Researcher: The target is a DUF6968 domain-containing protein from Gemmatimonadota. Its site combines a helical surface bearing leucines with neighbouring strands and loops.

Target sequence: MDGAMSYVASVDLVAIDQAGKEVPVVFRVGAPEKVSSEEWRCHVSLDGLQEGLGFIHGADSMQALSLALGLAVTLLREFVARGGRLLYAGEQNKPLDESEWPLESYFGWLGDSPRAT

Starting minibinder, 80 residues: SVRAILEELREIVELLELSGGKDEAIIEMLRERIKKVYEMVKNSENKTLKALGEMKLAAFQNGAPARHIKMHVKNMRDAA

Predicted starting complex, target first:
């Protein structure tokens, strides 16, 4: 059994850019893995939207997971900010209010603090 | 530019490694340099690097311990 890349969560999406181009996107995150006593890593994938994200490292398993998800969410938010839309895969023929993947319903409630710059 | 960002990240890693991660004055300077890296990456064509810079700087601004700074810098270097 090939368990080298086990995922703990996944959602299949379609990304539609501003020009109307549709691209299948697979958003997956793996179980955090221990690298050493002071380092963990967590695999994250947004194949279709951004290839080759790979392992994100953290000081503990919570941080590795948090940063892996944070990277994916940041990229998804940037895509939406540029006029893109995200749909559940296989629901492109449905009305938008039924097919749209609600990114901020998943992650927006964690963002009540504005980004500091 | 990507070259300037990579150069800054390399210097940050060198300082972190030389300090052993324990000199508080060095650690505070590294936090400020990471903020500068964020300013350099705002308009980067490398979307992963830009996202990592924005995300990690906001998450670890002021007060982040050295071990978190090391991970932030490692992830940015890997992306660049």

Modeller: All structures and binding effects here are computed, not measured. The binder's third helix lies against the target's helical surface, and its fourth runs along the strands.

Researcher: The first variant puts glutamine in place of binder Arg67, which rests against target Ala59 from helix 4. What happens?

Modeller: It is predicted to bind better and becomes the incumbent, the design that further swaps build on. Gln67 keeps that contact and hydrogen-bonds to the backbone of target Glu38, while binder His68 gains contacts with target Ala59 and Gln63. These additions may explain the gain.

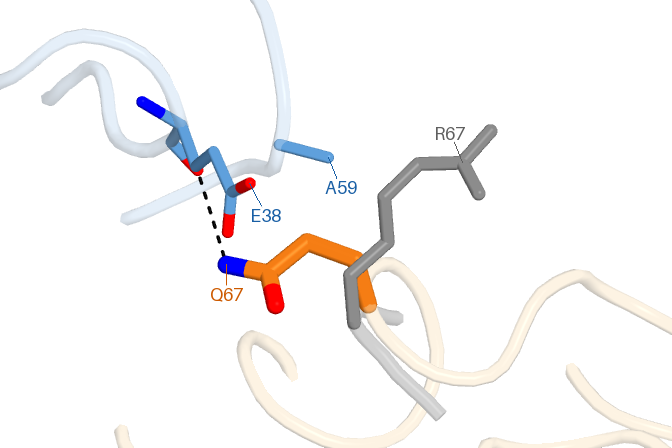
Glutamine (orange) in place of binder Arg67 (gray), with target Glu38 and Ala59 (blue). Here and below, any dashes link polar atoms that lie close in one sampled model; only those that persist from model to model count as bonds in the text.

Researcher: And aspartate in place of Thr48, on binder helix 3, which touches target Leu53 and Leu71?

Modeller: Computed binding goes down sharply, with no reliable pose. Burying a charge among leucines is probably too costly.

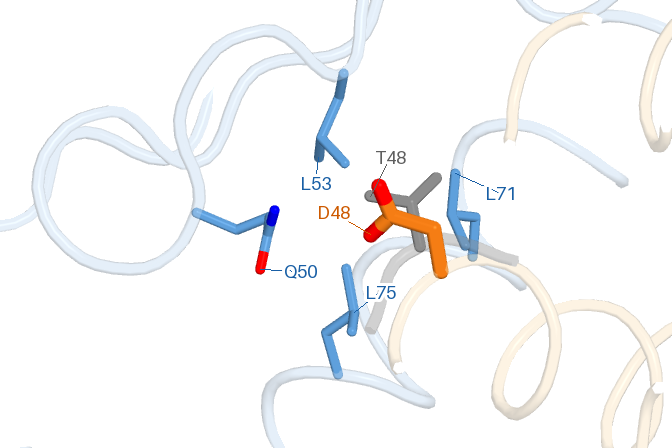
Aspartate in place of Thr48, with target Gln50, Leu53, Leu71 and Leu75.

Researcher: Binder Asp78, on helix 4, only grazes target His57. What about phenylalanine in its place?

Modeller: That variant is predicted to bind far worse and cannot be placed confidently. The ring may not fit, but the old contact explains little.

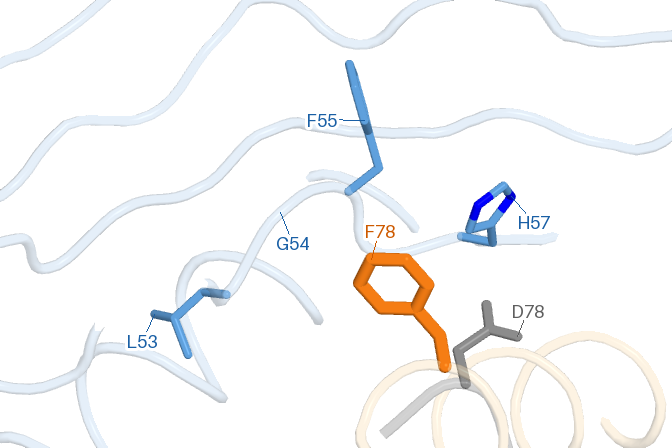
Phenylalanine in place of Asp78, with target Leu53, Phe55 and His57.

Researcher: What about leucine in place of binder Thr48, against target Leu53 and Leu71?

Modeller: Computed binding goes down. Leu48 touches target Gln50 and Leu53 but loses Leu71, suggesting that the longer side chain fits poorly despite being nonpolar.

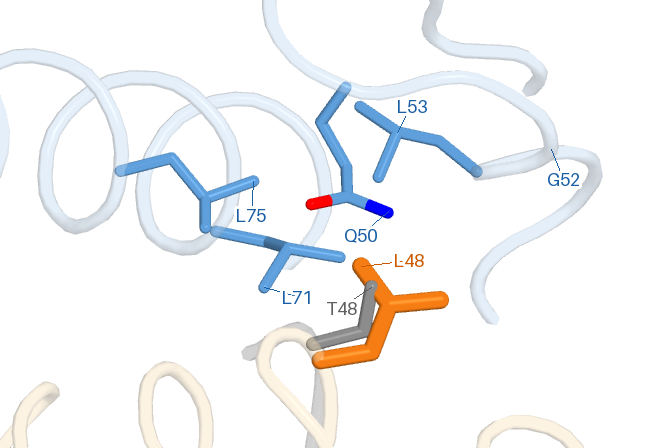
Leucine in place of Thr48, with target Gln50, Leu53 and Leu71.

Researcher: Met55, on binder helix 3, lies across target Leu67, Gly70 and Leu71. How does tyrosine fare in its place?

Modeller: It is predicted to bind much worse, with no dependable pose. A rigid ring may not settle over the glycine as flexible methionine does.

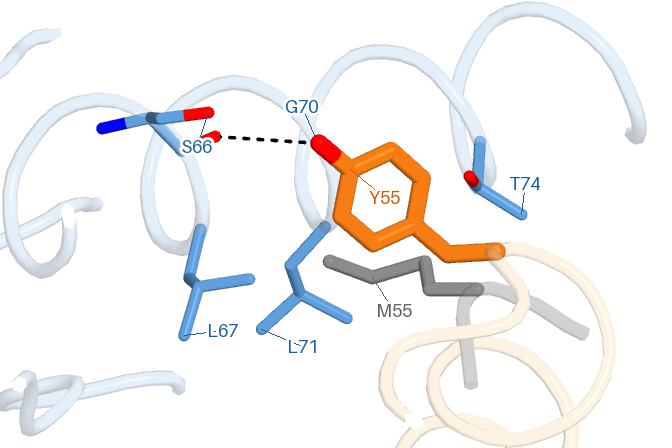
Tyrosine in place of Met55, with target Leu67, Gly70 and Leu71.

Researcher: Next come serine in place of binder Lys42, arginine in place of Ala51 and isoleucine in place of Leu57. Only Ala51, on helix 3, has steady contacts, with target Thr74 and Leu75.

Modeller: Computed binding drops steeply, and the pose is uncertain. Arginine could crowd alanine's snug position, but the swaps cannot be judged separately.

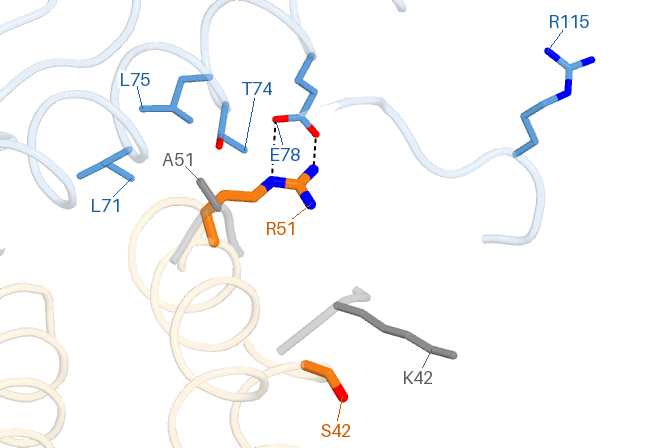
Arginine in place of Ala51 and serine in place of Lys42, with target Thr74, Leu75 and Glu78.

Researcher: And aspartate in place of binder Met55, over target Leu67, Gly70 and Leu71?

Modeller: It is predicted to bind worse. Asp55 holds no steady contact, and the lost nonpolar packing probably outweighs a new salt bridge between binder Lys74 and target Glu39.

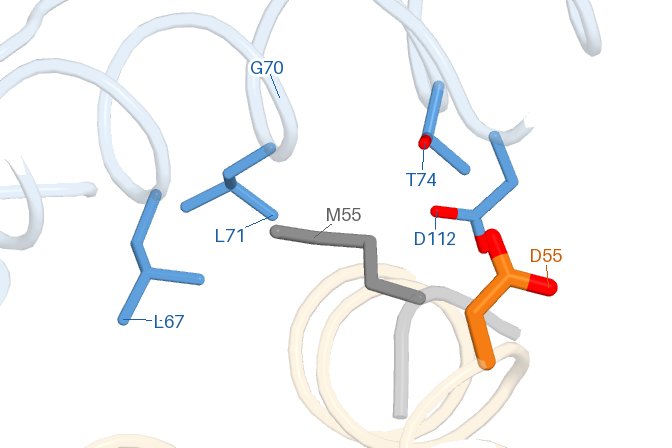
Aspartate in place of Met55, with target Leu67, Gly70 and Leu71.

Researcher: What about valine in place of binder Thr48, beside target Leu53 and Leu71?

Modeller: Computed binding goes up, making this the incumbent. Val48 keeps both leucines and adds target Gln50. Elsewhere, binder His72 meets target Leu67, while binder Gln67 loses its hydrogen bond. Valine has threonine's branched shape with a methyl for the hydroxyl, which likely suits this greasy patch.

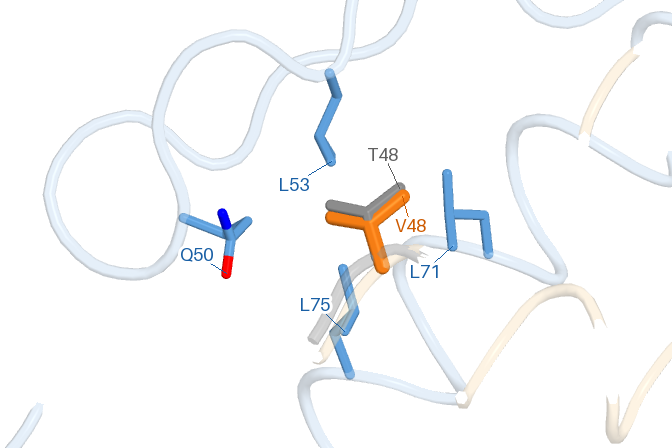
Valine in place of Thr48, with target Gln50, Leu53 and Leu71.

Researcher: And lysine in place of binder Ala51, which sits against target Thr74 and Leu75?

Modeller: It is predicted to bind far worse, and no trustworthy pose emerges. There seems to be little room for a long, charged side chain.

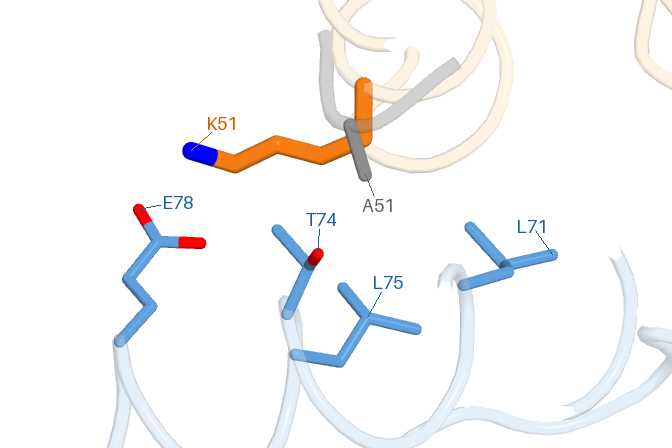
Lysine in place of Ala51, with target Thr74, Leu75 and Glu78.

Researcher: Asn43, in a binder loop, has no steady target contact. What does aspartate do in its place?

Modeller: Computed binding goes down. Asp43 makes no steady contact either, and binder Gln67 regains its hydrogen bond, so the contacts do not explain the loss.

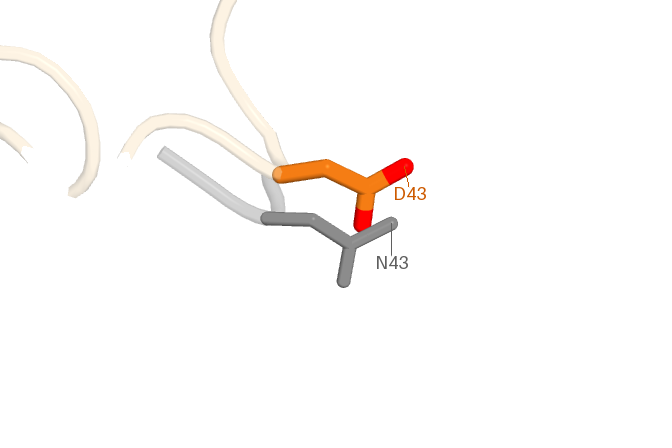
Aspartate in place of Asn43, with no target residue close enough to draw.

Researcher: Now aspartate in place of binder Glu54, glycine in place of Lys74 and glutamate in place of Asp78. Glu54, on helix 3, is near the like-charged target Glu78. Binder Lys74 touches target Glu39 and His57, and binder Asp78 brushes that histidine.

Modeller: This variant is predicted to bind much worse and has no clear pose. Glycine could remove packing and loosen helix 4, though its effect is not isolated.

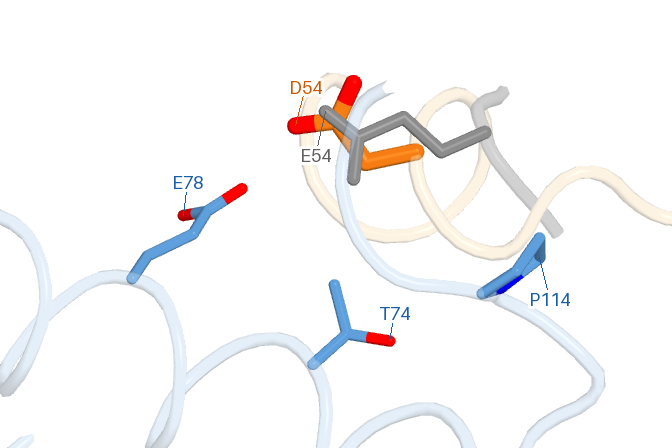
Aspartate in place of Glu54, with target Thr74, Glu78 and Pro114.

Researcher: What about asparagine in place of binder Met55, on target Leu67, Gly70 and Leu71?

Modeller: Computed binding falls a long way. Asn55 hydrogen-bonds to the backbone of target Leu67 and touches Gly70, but loses Leu71. A polar bond apparently cannot replace methionine's packing.

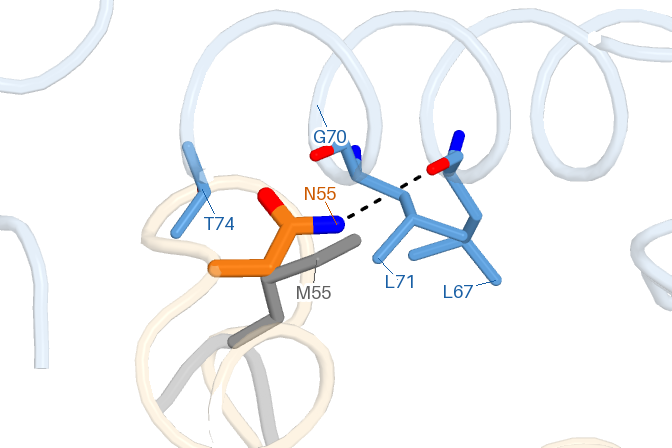
Asparagine in place of Met55, with target Leu67, Gly70 and Leu71.

Researcher: Consider lysine in place of binder Glu54, leucine in place of Met55 and asparagine in place of Asp78. The old residues face target Glu78, the Leu67–Gly70–Leu71 patch and His57, respectively.

Modeller: The combination is predicted to bind worse. Lys54 forms a salt bridge with target Glu78, Leu55 loses target Leu71, and Asn78 still only grazes the histidine. Lost packing may outweigh the charge pairing, but no single swap can be blamed.

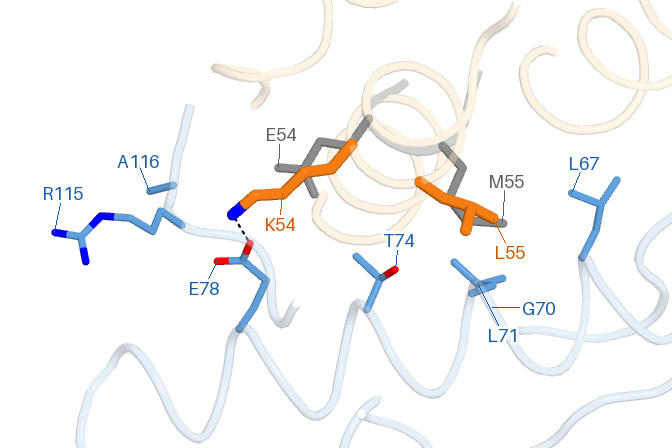
Leucine in place of Met55 and lysine in place of Glu54, with target Leu67, Gly70, Leu71 and Glu78.

Researcher: And proline in place of binder Glu54, near target Glu78?

Modeller: Computed binding goes down heavily. Pro54 has no steady target contact. The like-charge pairing is gone, but proline probably distorts helix 3.

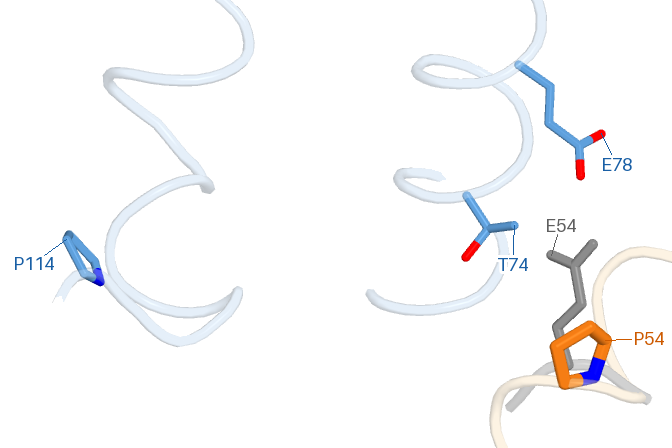
Proline in place of Glu54, with target Thr74, Glu78 and Pro114.

Researcher: What about arginine in place of both binder Glu54 and Gln67, with threonine in place of Asn75? The first neighbours target Glu78, and the second now skims target Ala59. Binder Asn75 touches target Ile56 and His57, hydrogen-bonding to the latter's backbone.

Modeller: It is predicted to bind far worse, without a credible pose. Threonine may be too short for that backbone bond, though either arginine could contribute.

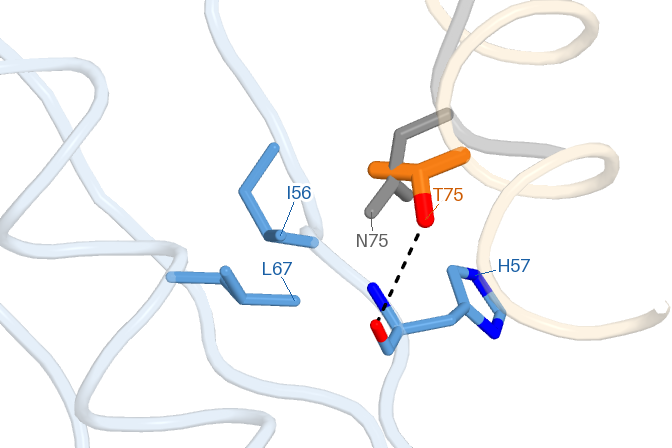
Threonine in place of Asn75, with target Ile56, His57 and Leu67.

Researcher: And alanine in place of binder Leu16 on helix 1, aspartate in place of Asn43, and phenylalanine in place of Lys56 on helix 3? None has a steady target contact in the incumbent.

Modeller: Computed binding goes up, and all three swaps are kept. The new residues also lack steady contacts, although binder Gln67 regains target Ala59 and binder Met71 regains target Glu39. The cause is unclear, especially as Asp43 alone lowers computed binding.

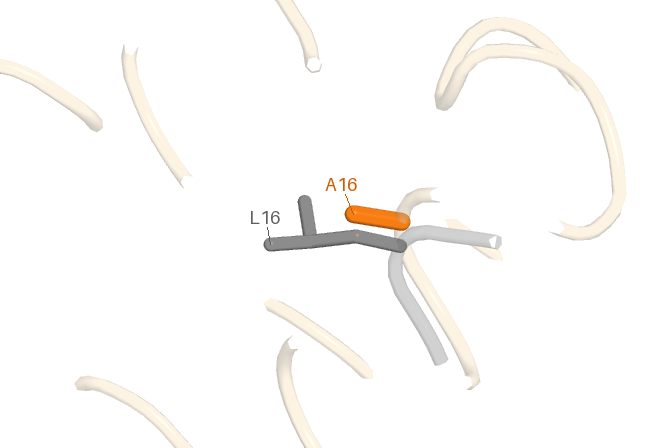
Alanine in place of Leu16, with no target residue close enough to draw.

Researcher: Which design comes out best overall?

Modeller: That last variant, carrying Ala16, Asp43, Val48, Phe56 and Gln67. It is predicted to bind far better than the start, with a confidently modelled interface.

Its sequence: SVRAILEELREIVELAELSGGKDEAIIEMLRERIKKVYEMVKDSENKVLKALGEMFLAAFQNGAPAQHIKMHVKNMRDAA

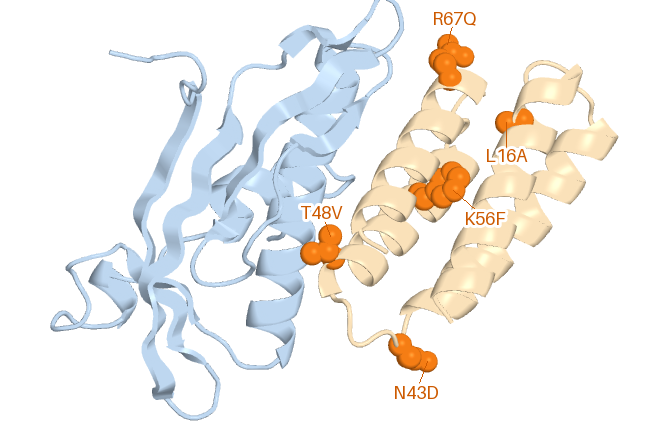
The final complex, with the target pale blue, the binder pale orange and side chains that differ from the start as orange spheres.

Researcher: So what does this target want from a binder?

Modeller: On binder helix 3, the predictions favor closely fitted nonpolar side chains: valine at 48 against target Leu53 and Leu71, alanine at 51 against target Thr74 and Leu75, and methionine at 55 across target Leu67, Gly70 and Leu71. Binder Leu52 adds packing and Lys50 forms a salt bridge with target Glu78, though neither is varied.

On helix 4, they favor glutamine over arginine at 67, beside target Ala59. Binder Met71, Lys74 and Asn75 cover the strand around target His57, with the asparagine bonding to its backbone, but none is tested alone.

They argue against charge or extra length at binder positions 48 and 51, short polar residues or tyrosine at 55, proline at 54 and phenylalanine at 78.